Nanobody variants against the terminase small subunit

The target was the terminase small subunit.

Target sequence: MSLYSQFATDKEAEVEGVWVEYGANEDKSVPAFKISRMSKANKKYTKALERATRPHRRAIELETMNNDLAERLFMEVFVDTVLLDWKNIKQRDGVELEFSKKNALKLFEDLPELYDDLQEKAKKASLFREETLEEEAGN

Starting nanobody (VHH), numbered sequentially along the chain: QLQLVESGGGLVQAGGSLRLSCTASGSTFLMGWFRQGPGKEREFVAVIWVDDGKAYYVDSVKGRFTISRDNAKNTLYLQMNSLKSEDTAVYYCAASDGSGGPIPDYWGKGTRVTVSS

In silico complex, binder last:
Amino acid sequence: MSLYSQFATDKEAEVEGVWVEYGANEDKSVPAFKISRMSKANKKYTKALERATRPHRRAIELETMNNDLAERLFMEVFVDTVLLDWKNIKQRDGVELEFSKKNALKLFEDLPELYDDLQEKAKKASLFREETLEEEAGN
Amino acid sequence: QLQLVESGGGLVQAGGSLRLSCTASGSTFLMGWFRQGPGKEREFVAVIWVDDGKAYYVDSVKGRFTISRDNAKNTLYLQMNSLKSEDTAVYYCAASDGSGGPIPDYWGKGTRVTVSS
Repeated sequence: MSLYSQFATDKEAEVEGVWVEYGANEDKSVPAFKISRMSKANKKYTKALERATRPHRRAIELETMNNDLAERLFMEVFVDTVLLDWKNIKQRDGVELEFSKKNALKLFEDLPELYDDLQEKAKKASLFREETLEEEAGN
Repeated sequence: QLQLVESGGGLVQAGGSLRLSCTASGSTFLMGWFRQGPGKEREFVAVIWVDDGKAYYVDSVKGRFTISRDNAKNTLYLQMNSLKSEDTAVYYCAASDGSGGPIPDYWGKGTRVTVSS
């Protein structure tokens, strides 16, 4: 086993995204989110985060930034750059929820622990590792 | 390019009120107010997201300032009540058109607010 097979990431997957699945709906469809990597190597993410926080740099340094605003800005950046798509996401009434920024922000506001889990997964290099992706593709 | 024009600044006694306006020349995603006091860095005051109307404030103005928008006029307002001398600053309208995310990419030239004690 080489160091590359143990630690190298698939650079295309880090940008193009990978699907993360959750437990099946009642109709057996599988809710899933397509996420890119949330890391310093993701320039779309890092550029967006730097731009979103720049007007608030002094408040961040003084630890006086409004927490709700900070949370909104980080969620906006996540939805704009890390979250790429979803499928089989149902509303409370069972009707399909279309993928859009507005719907994503509302979903994560309603289900903050889902948002937290997606963030943690987007940070993990293992989700984007070349060896892991090859095994999941079921060659 | 998105153009922003502020108005409504002026001289007011402490405890008084002012209403600032900012008219945008095009579509906006996010609009807000920043201010720069004498010898200070520009700081965040208030912001509103256009699509859901949610507003956020720096703690020092909560309960005194209200940000709002008139969609039909494409105009942002800042109602400033119970003004204090520390509110003295040039107030800048800022906006994002959404293309760069939740960052204000466009800035007005500012309107001066002076609060006398």

The structures and binding outcomes described here were all computed, and none was measured.

(1) The binder substitution W49→Y came out far behind the starting design in the prediction. W49 had rested against target L69, R72, L73 and E76 and formed a hydrogen bond with E76, whereas the mutant could not be placed reliably on the target. Tyrosine is also aromatic and can donate a hydrogen bond, but its smaller ring probably could not cover this stretch of helix as the indole did. The starting sequence remained the working design.

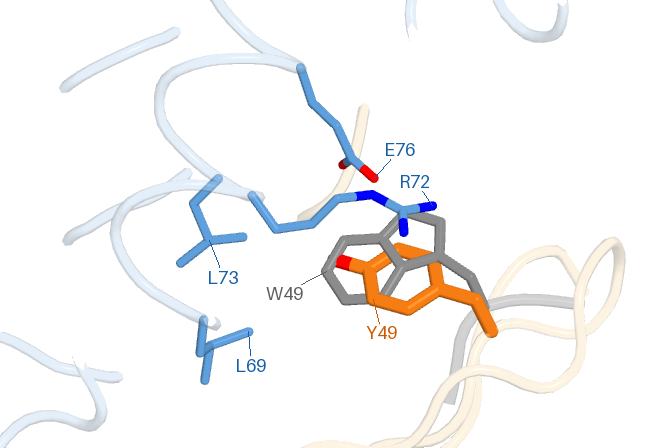
W49→Y with target L69, R72, L73 and E76, showing the old side chain in gray, the new one in orange and target residues in blue. In every panel, a dashed line is a polar contact in that particular model; a bond that most other predictions lack is treated as absent in the text.

(2) With I103→A, predicted affinity fell sharply. Binder I103 had lain against target R51, whose long side chain offers a nonpolar surface below its charged tip. No dependable binding mode emerged with alanine, which suggested that this version of the interface relied on the bulk of isoleucine.

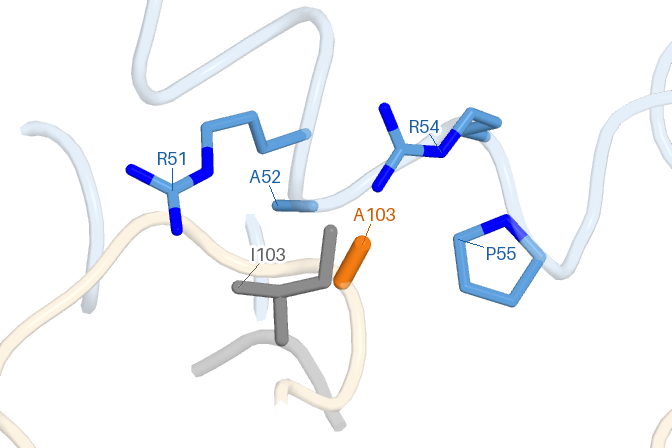
I103→A laid onto the earlier design's pose, with target R51, A52, R54 and P55.

(3) The double mutant W49→Y/D52→F was a much poorer predicted binder than the working design. Besides replacing the tryptophan, it removed the salt bridge from binder D52 to target R72, and its position on the target was uncertain. The added phenylalanine did not compensate for the tyrosine, although its own effect could not be separated.

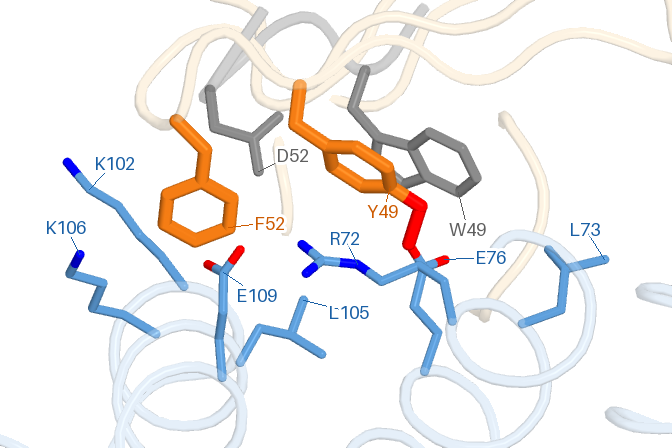
W49→Y/D52→F with nearby target residues, including R72, L73, E76 and E109.

(4) Y56→I brought a large predicted loss. Binder Y56 had contacted target D68, L69 and R72 and made a hydrogen bond to R72. Isoleucine has neither the flat ring nor the hydroxyl for those interactions, which may explain why no convincing complex was obtained.

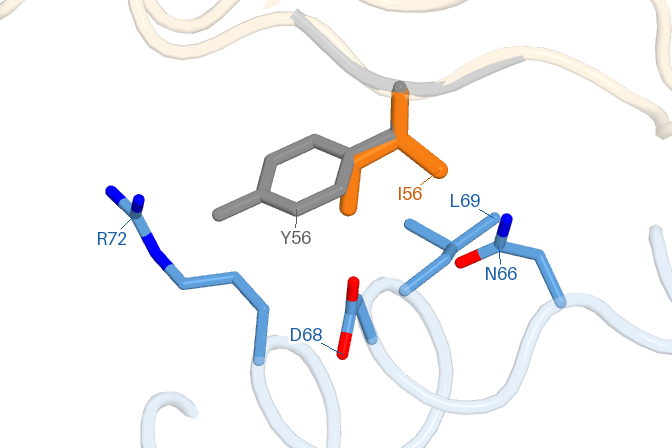
Y56→I superimposed on the earlier design's pose, beside target N66, D68, L69 and R72.

(5) I103→V left the mutant far behind in the prediction. Valine is only one carbon smaller than the isoleucine that had met target R51, yet the binder no longer settled into a clear orientation. As with alanine, the starting interface appeared sensitive to a shorter side chain here.

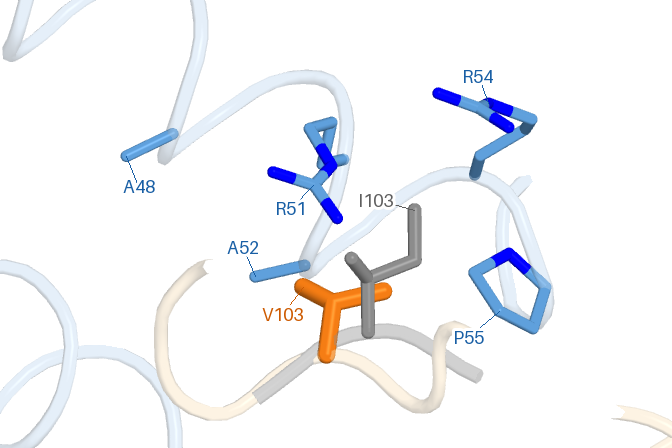
I103→V with target A48, R51, A52, R54 and P55.

(6) Predicted affinity fell steeply with G101→N. Binder G101 had only grazed target D80, and the mutant gave no trustworthy structure of the complex, so contacts did not explain the loss. Glycine may have allowed a loop shape or a close approach that asparagine hindered.

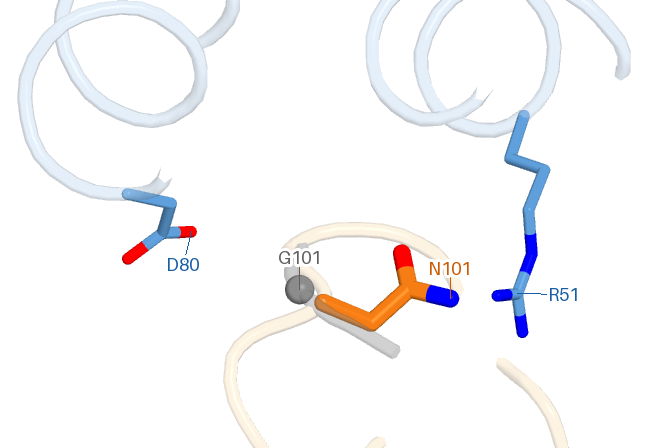
G101→N with target R51 and D80.

(7) P104→L produced a predicted gain, and the mutant became the working design. Leucine lay against target P55, as proline had, but contacts shifted elsewhere. Binder V47 now reached target L69, binder I103 reached target A48, and binder W107 met target P55. Meanwhile, binder W49 lost its contact with target L69 and its hydrogen bond to E76, and binder Y56 ceased to pack against target R72. Replacing the rigid proline may have let the loop settle differently around target P55.

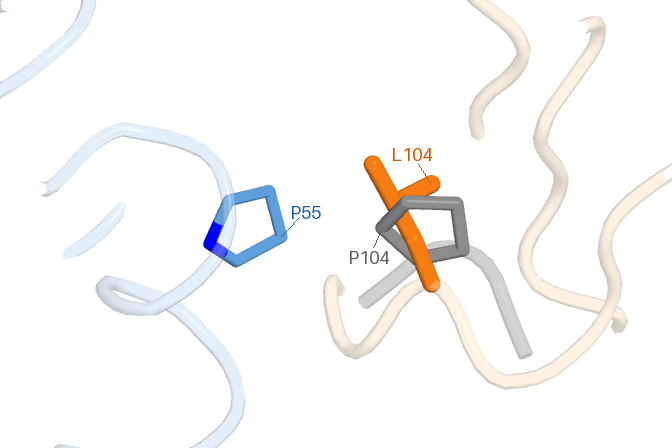
P104→L beside target P55.

(8) D52→A/I103→A came out ahead in the prediction, and both substitutions were carried forward. Binder position 52 gave up its salt bridge to target R72 and made no consistent contact. At binder position 103, isoleucine had touched target A48, R51 and A52, while alanine retained only R51. Binder W49, however, recovered target L69 and its hydrogen bond to E76, and binder Y56 again leaned on target R72.

The restored aromatic contacts may have outweighed those surrendered, but neither substitution could be credited alone. Because I103→A had caused a large predicted loss in mutant 2, its effect apparently depended on the binder's L104, its A52, or both.

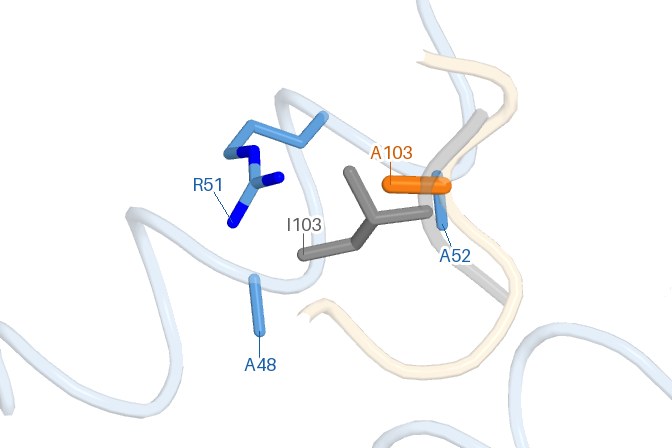
I103→A with target A48, R51 and A52.

(9) G100→E left predicted affinity essentially unchanged and was not retained. Glycine had made only marginal contact with target R51, whereas glutamate formed a salt bridge with it. Binder D105 already paired with that arginine, and another exposed charge pair may have gained little once the cost of displacing water was paid.

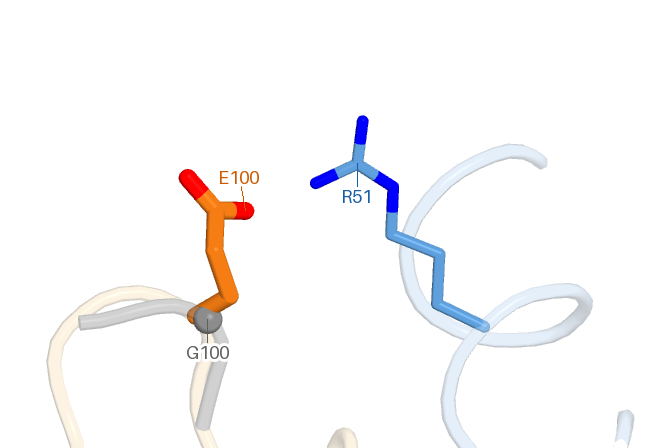
G100→E beside target R51.

(10) A large predicted loss followed F29→I/W49→R. Binder F29 had touched target E76 and K101, but isoleucine found no stable partner. Arginine at binder position 49 formed a salt bridge with target E109, yet lost the tryptophan's contacts with L69, L73 and E76 and placed a positive charge against target R72. Binder Y56 also lost its packing against R72. Charge repulsion and reduced nonpolar contact were plausible causes, although the share of each substitution was unresolved.

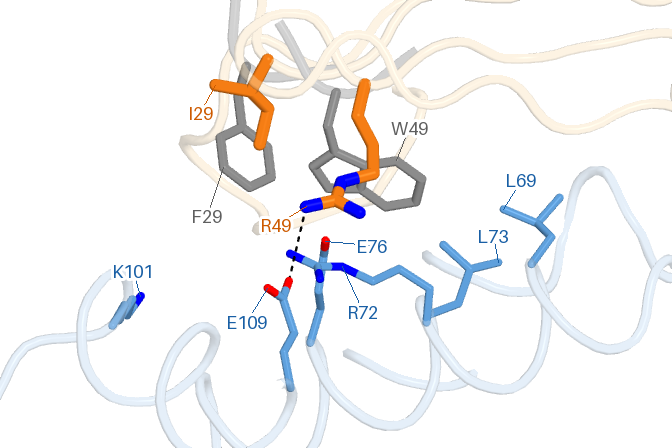
F29→I/W49→R with target L69, R72, L73, E76, K101 and E109.

(11) D105→G made a far poorer predicted binder. It removed the aspartate's salt bridge to target R51, and the binder could no longer be positioned with confidence. This charge pair seemed to matter much more than the one added in mutant 9, though the extra flexibility of glycine could also have contributed.

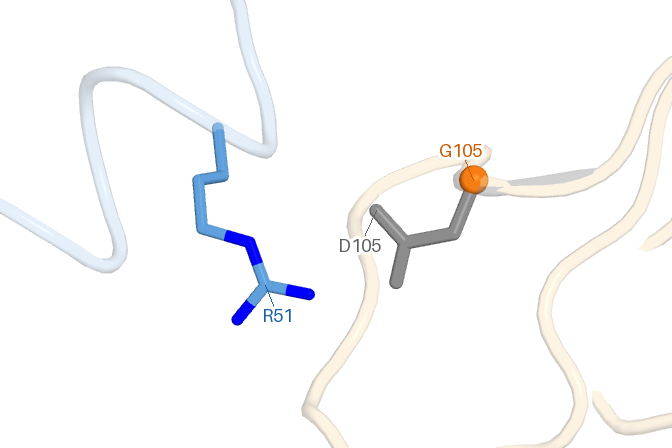
D105→G laid onto the earlier design's pose, with target R51.

(12) With Y56→N, predicted affinity fell. Tyrosine had spanned target D68, L69 and R72, while the smaller asparagine reached only L69. The hydrogen bond from binder W49 to target E76 also disappeared. Together with mutant 4, this suggested that the ring both covered the helix and helped keep the neighboring tryptophan in place.

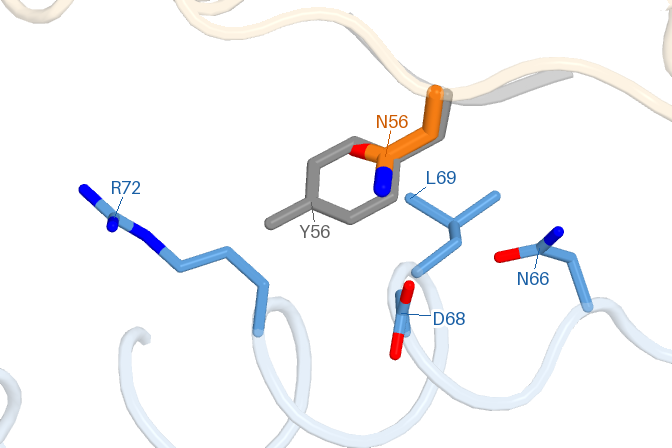
Y56→N with target N66, D68, L69 and R72.

(13) V47→G/Y56→N finished far behind the working design in the prediction. Binder V47 had only brushed target L69, but removing it along with the ring that covered target D68, L69 and R72 left no well-defined complex. The predicted loss exceeded that of Y56→N alone, so valine may have supported the binder's local structure or an already weakened contact around target L69.

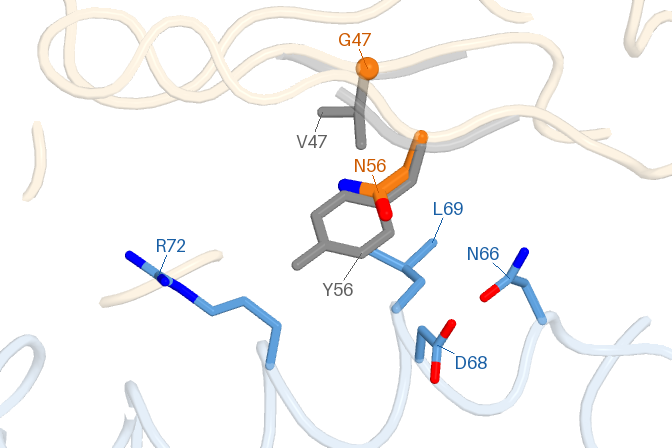
V47→G/Y56→N superimposed on the earlier design's pose, with target N66, D68, L69 and R72.

(14) Predicted affinity rose with F29→Y, which was incorporated into the working design. Phenylalanine had rested against target E76 and K101. Tyrosine no longer packed against K101, but stayed on E76 and added a hydrogen bond to it. The gain probably came from offering the carboxylate a hydroxyl donor while preserving the aromatic ring.

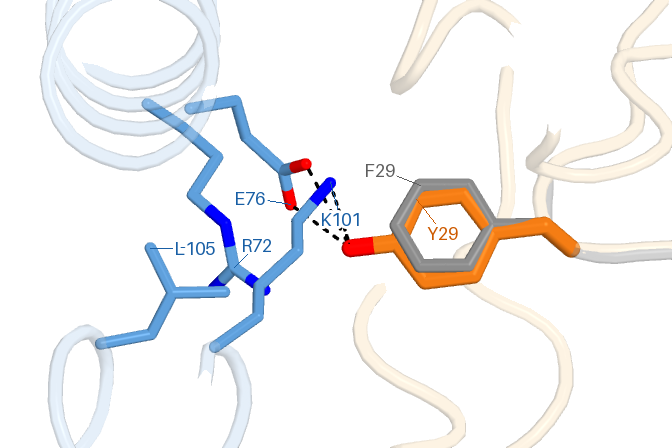
F29→Y with target R72, E76, K101 and L105.

(15) V47→L/G101→L gave a predicted loss and was not kept. Leucine at binder position 47 touched target L69, as valine had. At binder position 101, leucine pressed against target D80 and K101, which glycine had scarcely reached. However, the backbone hydrogen bond between binder Y57 and target N66 was lost. The added bulk may have shifted the binder, though neither substitution was tested alone.

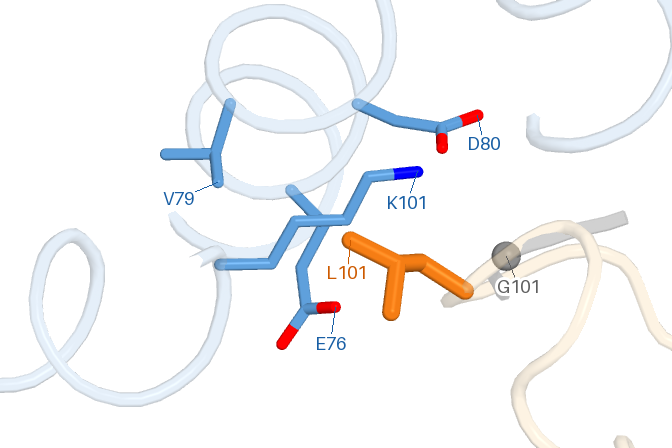
G101→L with target E76, V79, D80 and K101.

The best design overall was mutant 14, which carried F29→Y/D52→A/I103→A/P104→L. It came out far ahead of the starting nanobody in the prediction, and its interface was modelled with confidence.

Final sequence: QLQLVESGGGLVQAGGSLRLSCTASGSTYLMGWFRQGPGKEREFVAVIWVDAGKAYYVDSVKGRFTISRDNAKNTLYLQMNSLKSEDTAVYYCAASDGSGGPALDYWGKGTRVTVSS

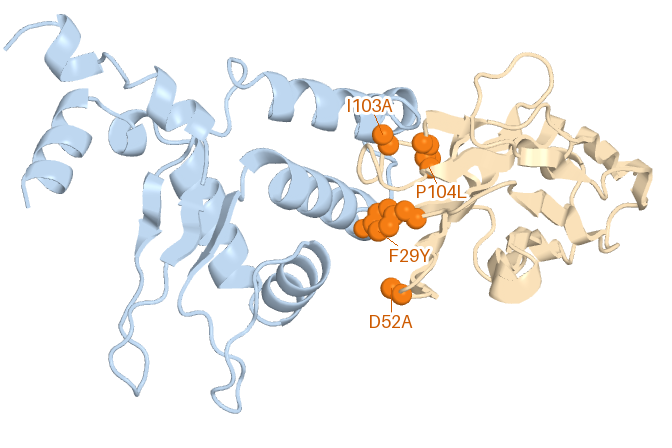
The final complex, with the target in pale blue, the binder in pale orange and side chains that differ from the start as orange spheres.

For this target, the predictions favored aromatic side chains along the helix bearing D68, L69, R72, L73 and E76. These were tryptophan at binder position 49 and tyrosines at 56 and 29, with W49 and Y29 both hydrogen-bonded to target E76. They also favored aspartate at binder position 105, opposite target R51. Leucine was preferred to proline at binder position 104, and with that leucine present, alanines at 52 and 103 were favored as a pair. Binder F34, F44 and W107 covered the target loop at P55 and H56, binder P102 lay against target L73 and E76, and binder Y57 made a backbone hydrogen bond with target N66, although none of these positions was varied.

The predictions argued against smaller or nonaromatic replacements at binder positions 49 and 56, a positive charge at 49 next to target R72, and removal of the acid at 105. Valine at 47 and glycine at 101 were best left in place, since every mutant that altered either was a poorer predicted binder, even when it made new contacts.